Designing a minibinder against Streptomyces conjugal transfer protein TraB

Target sequence: MGEIQPARNTAPTPGGDGARYTTLQNRLTAFAEDLGRADALLAQLAKRIEGNAERATGIARRAAESDFDSKPVRLAEAVGLALGGNVPDVRRLARMAAATAQQADNARHTHQRLYGRLHNVRSQRTARTPKPGAFNRPT

Starting binder: NKLEEFEKKNEKLLDEFKEGVRKFKKELKEHKHDEEGYENIVLKFIEDSKKFLKKILKSLLEALEEAEEEEE

All structures and binding outcomes here were predicted by computation, and none was measured.

1. With methionine in place of Glu35 and aspartate in place of Ile46, predicted affinity decreased sharply from the starting binder, the initial reference. Glu35 had paired with target Arg122, and Ile46 had rested against target Arg27, Leu28 and Phe31. No reliable complex emerged. Burying a charge in that largely nonpolar patch was plausibly costly, though either mutation could have been responsible.

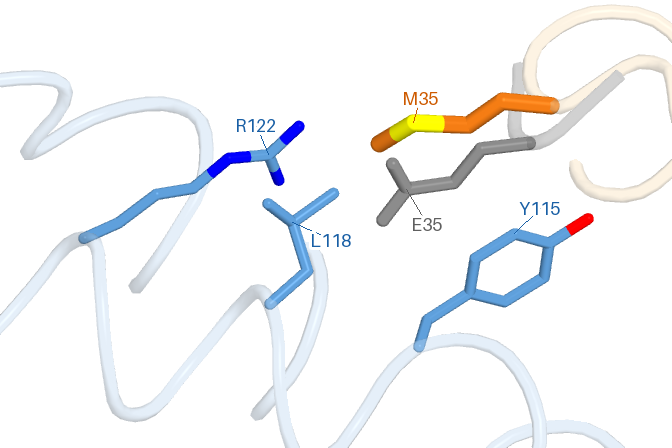
Methionine in place of Glu35, overlaid on the earlier pose near target Tyr115, Leu118 and Arg122, with the old side chain gray, the new orange and target residues blue. Each close-up shows one of several predicted models, with close polar atoms joined by dashes; some don't hold up in repeat predictions, and the text doesn't count them.

2. A design with arginine in place of Val21 and glutamate in place of Leu64 outperformed the reference in silico. Val21 had only grazed target Thr100 and Gln103, whereas the longer arginine hydrogen-bonded to both. Glu64 kept leucine's contact with target Ile49, exchanged target Leu45 for Leu83 and hydrogen-bonded to target Asn86. Either set of polar contacts may have helped, and both mutations entered the reference.

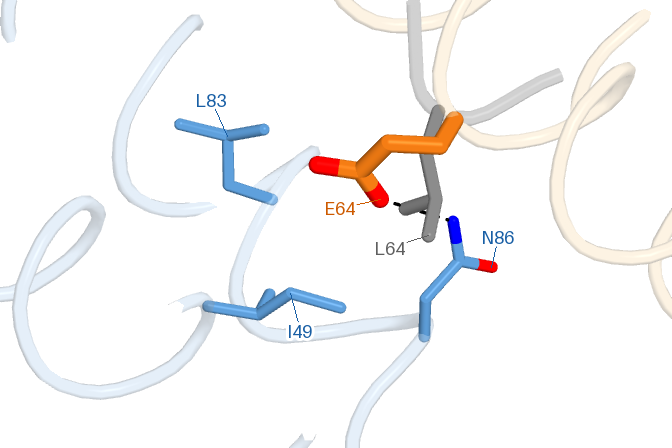
Glutamate in place of Leu64 near target Ile49, Leu83 and Asn86, with the old binder overlaid on the new pose.

3. Isoleucine in place of Phe45 greatly decreased predicted affinity. The ring had lain against target Phe31 and Thr100, and without it the binder could not be placed confidently. A smaller, branched side chain probably could not fill that space.

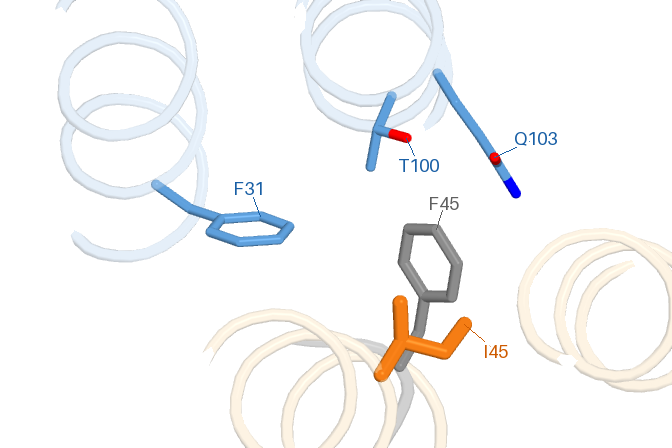
Isoleucine in place of Phe45, with target Phe31, Thr100 and Gln103.

4. Alanine in place of Glu35, with leucine in place of Tyr38, underperformed badly in silico. Tyr38 had hydrogen-bonded to the backbone of target Ala107 and touched target Thr110, His111 and Tyr115. The new binding mode was uncertain, but neither replacement could supply the original hydrogen bond or Glu35's salt bridge.

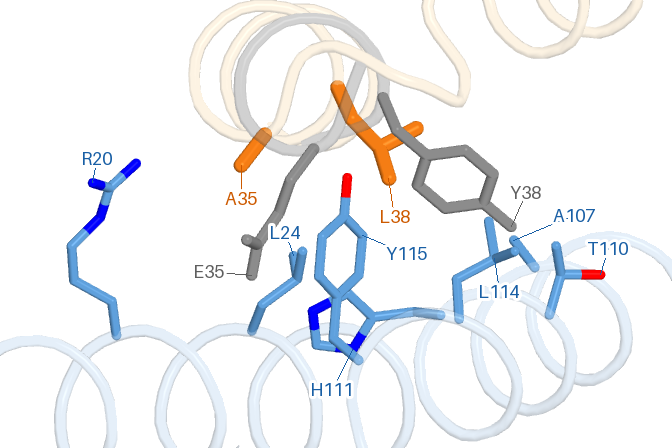
Leucine in place of Tyr38 and alanine in place of Glu35, near target Ala107, His111 and Tyr115.

5. Predicted affinity decreased steeply with glutamine in place of Asp34. Both residues, in the loop between the binder's helices, merely brushed target Tyr115. The contacts did not explain the loss.

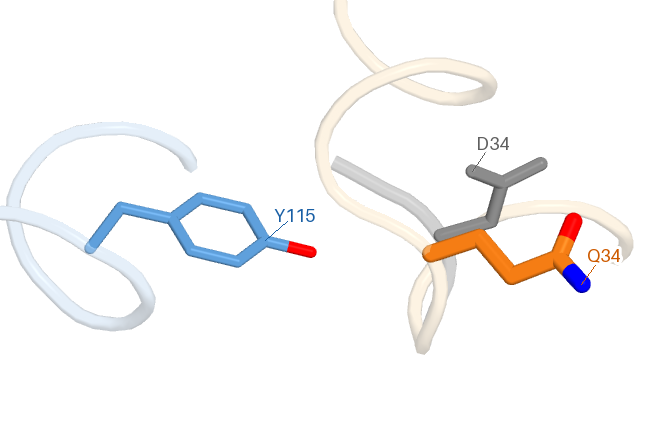
Glutamine in place of Asp34, beside target Tyr115.

6. Lysine in place of Glu7 greatly increased predicted affinity, and this design became the reference. Both side chains, on the first helix, made only glancing contact with target Gly85 and Asp89. The likely benefit was electrostatic, since a positive charge near an aspartate can be favorable without tight contact.

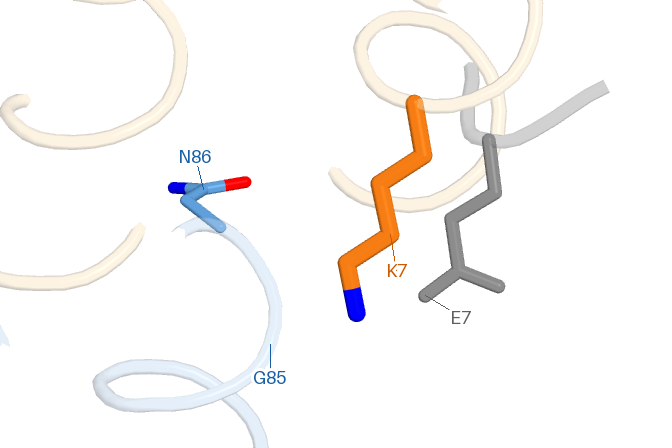
Lysine in place of Glu7, near target Gly85 and Asn86.

7. Combining methionine in place of Glu39 with glutamate in place of Phe45 decreased predicted affinity severely, leaving no dependable pose. Glu39 had formed a salt bridge with target Arg20 and a hydrogen bond with target His111. The design removed a well-paired charge and put another where a ring had met target Phe31, so both mutations were suspect.

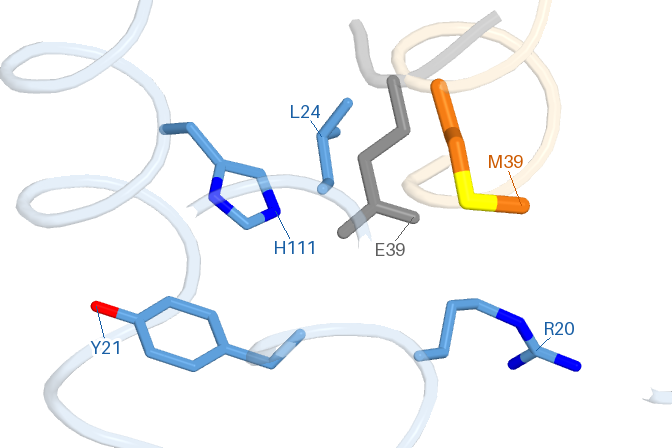
Methionine in place of Glu39, with target Arg20, Tyr21, Leu24 and His111.

8. The design carrying phenylalanine in place of Leu53 underperformed in silico. Leucine had touched target Leu93, while the ring reached target Leu35 and Ala97 instead. Binder Asp15 also lost its salt bridge to target Arg92, suggesting that extra bulk on the second helix disturbed the first.

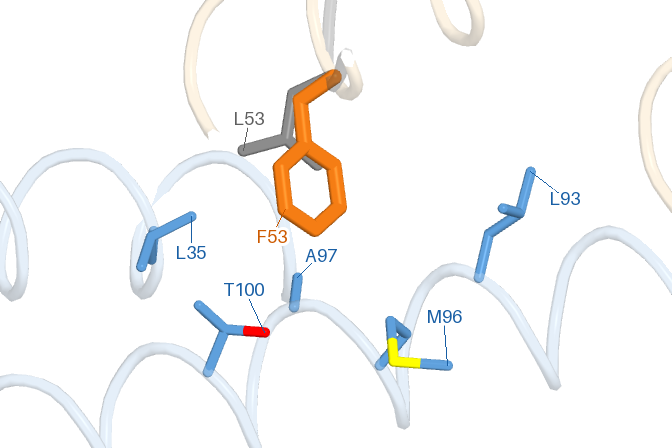
Phenylalanine in place of Leu53, among target Leu35, Leu93 and Ala97.

9. Predicted affinity decreased with isoleucine in place of Glu35 and methionine in place of Ile46. Met46 preserved the contacts with target Arg27, Leu28 and Phe31. Ile35 still met target Tyr115 but could not pair with target Arg122. That missing bridge may have mattered, as may the lost contact between binder Phe45 and target Phe31.

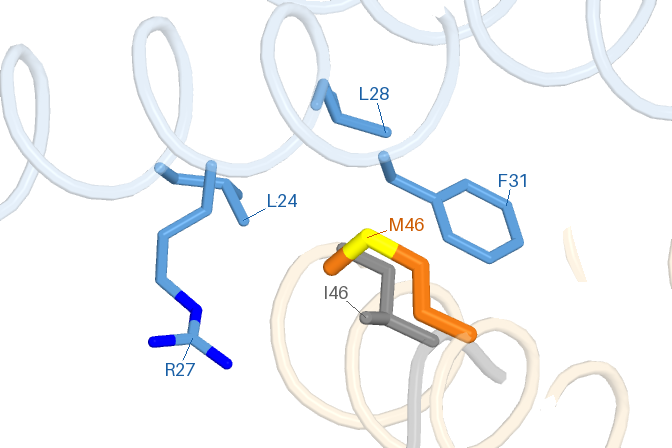
Methionine in place of Ile46, with target Leu24, Arg27, Leu28 and Phe31.

10. Glycine in place of Arg21, together with tryptophan in place of binder Leu28, underperformed heavily in silico and gave no trustworthy complex. Glycine, which tends to destabilize helices, could not reproduce arginine's side-chain hydrogen bonds to target Thr100 and Gln103. The leucine had scarcely reached target Ala107, and tryptophan's share of the loss remained unknown.

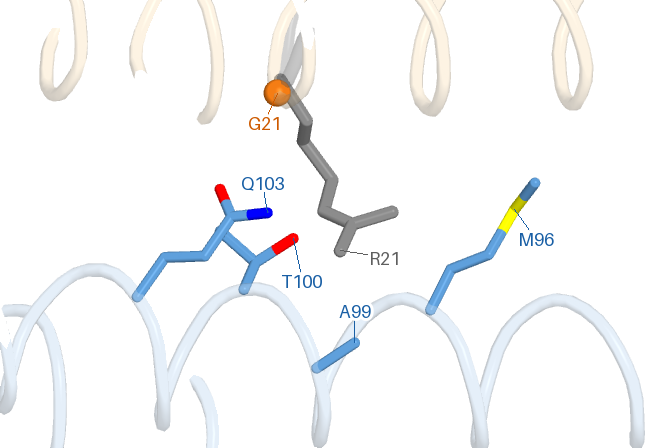
Glycine in place of Arg21, near target Ala99, Thr100 and Gln103.

11. Aspartate in place of Glu35 brought a large decrease in predicted affinity. It retained the charge and the contact with target Tyr115 but lost the bridge to target Arg122, presumably through shorter reach. Isoleucine had lost that bridge in a design that suffered less, so other changes probably contributed, perhaps the broken hydrogen bond between binder Glu39 and target His111.

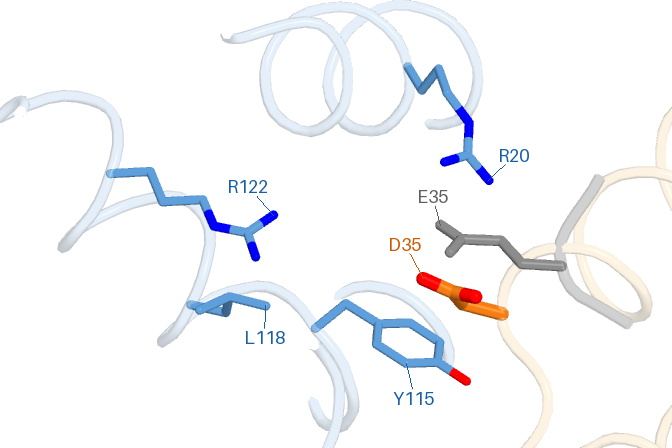
Aspartate in place of Glu35, with target Tyr115, Leu118 and Arg122.

12. With tyrosine in place of Phe24 and glutamine in place of Glu70, predicted affinity increased, and both mutations were carried forward. Phe24 had leaned on target Ala107, whereas Tyr24 only skimmed target Gln103. Position 70 made no lasting contact in either form. Any benefit may have been indirect, as binder Phe45 gained contacts with target Gln103 and Ala104.

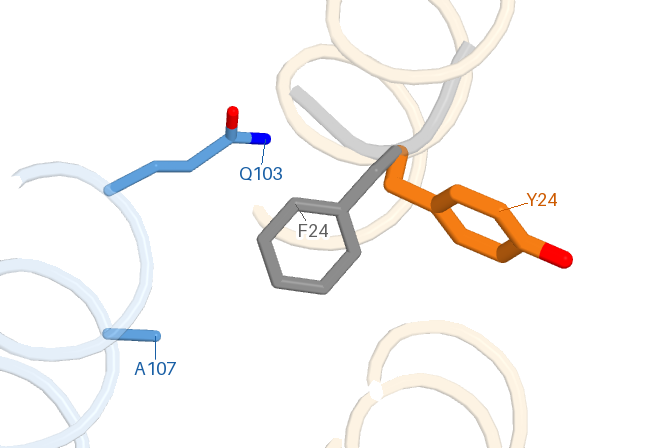
Tyrosine in place of Phe24, near target Gln103 and Ala107.

13. Tyrosine in place of His33, alongside phenylalanine in place of Leu53, underperformed the reference by a wide margin in silico. Loop position 33 hardly engaged target Tyr115 before or after. Phe53 met target Leu35, Met96, Ala97 and Thr100, but binder positions 14, 17 and 53 all lost target Leu93, again suggesting crowding.

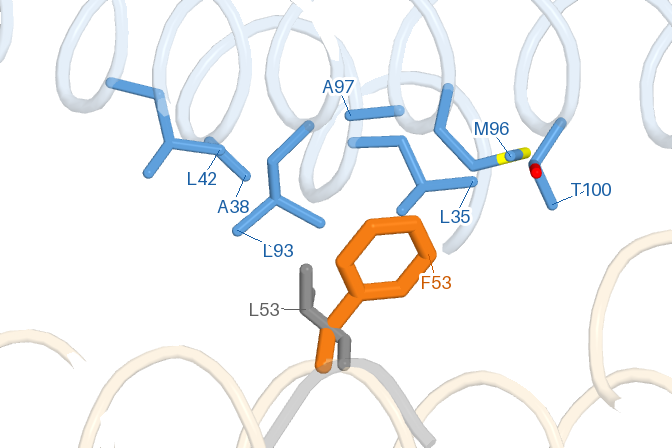
Phenylalanine in place of Leu53, with target Leu35, Leu93, Met96 and Thr100.

14. Predicted affinity decreased markedly with threonine in place of Leu14 and aspartate in place of Leu53. Both leucines had covered target Leu93, and Leu14 had also touched target Asp89, Arg92 and Met96. No convincing pose remained, plausibly because smaller, polar side chains suited the hydrophobic center of this patch poorly.

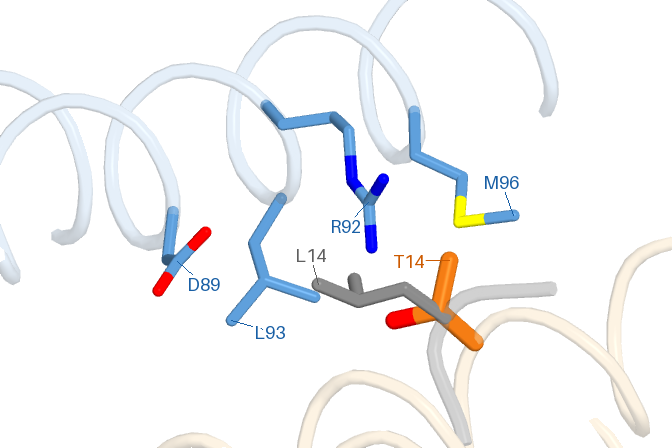
Threonine in place of Leu14, facing target Asp89, Arg92, Leu93 and Met96.

15. Lysine in place of Glu36 left predicted affinity essentially unchanged, and the reference stood. Each residue had only marginal contact with target Arg20, so this position was probably too peripheral for its charge to matter.

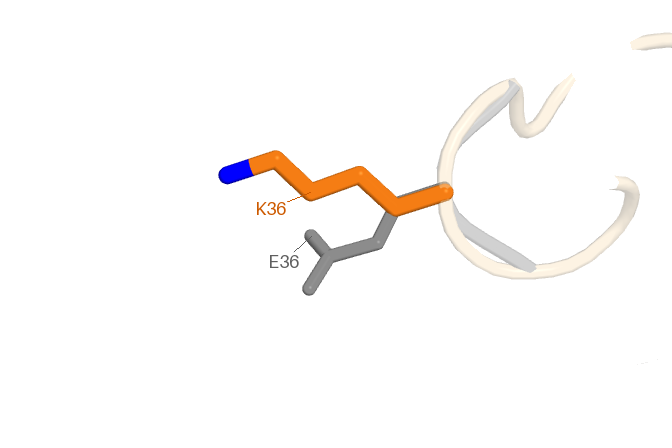
Lysine in place of Glu36, with no target residue near enough to draw.

16. A design with glycine in place of Ser49 and phenylalanine in place of Leu53 underperformed in silico. Glycine gave up most of serine's contact with target Phe31. Phe53 again left target Leu93 for the area around target Leu35 and Ala97. Either shift could have loosened the fit.

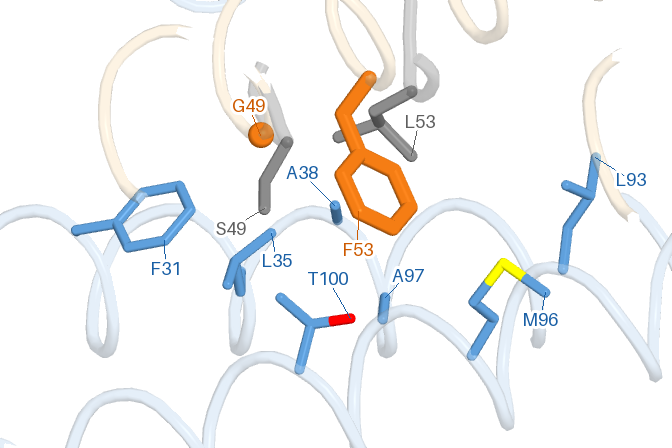
Phenylalanine in place of Leu53 and glycine in place of Ser49, near target Phe31, Leu35 and Leu93.

17. On its own, glycine in place of Ser49 decreased predicted affinity sharply. Contact with target Phe31 faded, and binder Leu53 lost target Leu93. Poorer packing or a more flexible helix may have been responsible. The milder loss alongside Phe53 hinted that the larger ring partly compensated.

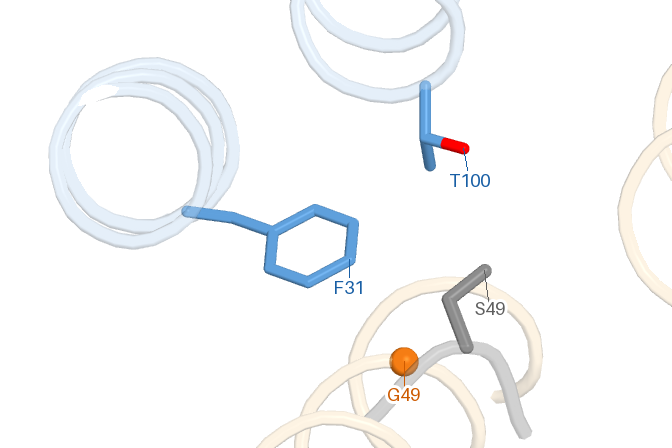
Glycine in place of Ser49, with target Phe31 and Thr100.

18. Leucine in place of both Glu68 and Glu71 increased predicted affinity, and both mutations were kept. Position 68 moved from target Leu83 to Asn52. Glu71 had touched only target Val79, while Leu71 also reached target Ala56 and Ala76, a nonpolar patch likely better suited to leucine. Binder Glu64 gained a salt bridge to target Arg48 but lost its hydrogen bond to target Asn86. Neither leucine was tested alone.

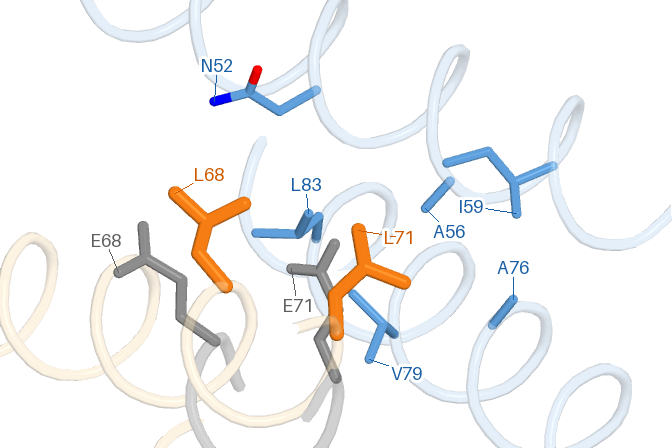
Leucine in place of Glu68 and Glu71, near target Asn52, Ala56, Ala76 and Val79.

This last design was the best overall and far outperformed the starting binder in silico, with a confidently modelled interface. It had acquired Lys7, Arg21, Tyr24, Glu64, Leu68, Gln70 and Leu71.

Final binder: NKLEEFKKKNEKLLDEFKEGRRKYKKELKEHKHDEEGYENIVLKFIEDSKKFLKKILKSLLEAEEEALEQLE

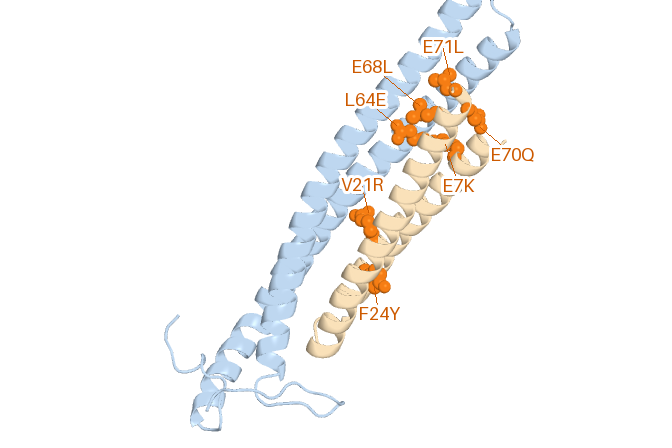
The final complex, with the target pale blue, the binder pale orange and side chains differing from the start as orange spheres.

For this target, the predictions favored a closely fitted, mostly hydrophobic center. On the binder, that meant an aromatic ring at 45, isoleucine at 46 and serine at 49 around target Phe31, with Leu14, Phe17 and Leu53 covering target Leu93. Near the loop, they favored keeping Asp34, Tyr38 and the glutamates at 35 and 39, which reached target Arg122 and Arg20 respectively.

The clearest predicted gain came from a positive side chain at binder position 7, near target Asp89. Long polar side chains at 21 and 64, tyrosine at 24 with glutamine at 70, and leucines at 68 and 71 were favored too, though tested only as pairs. The predictions argued against shortening the side chains at 35, 45 or 49, against enlarging Leu53, and against designs that put acidic residues into the hydrophobic center.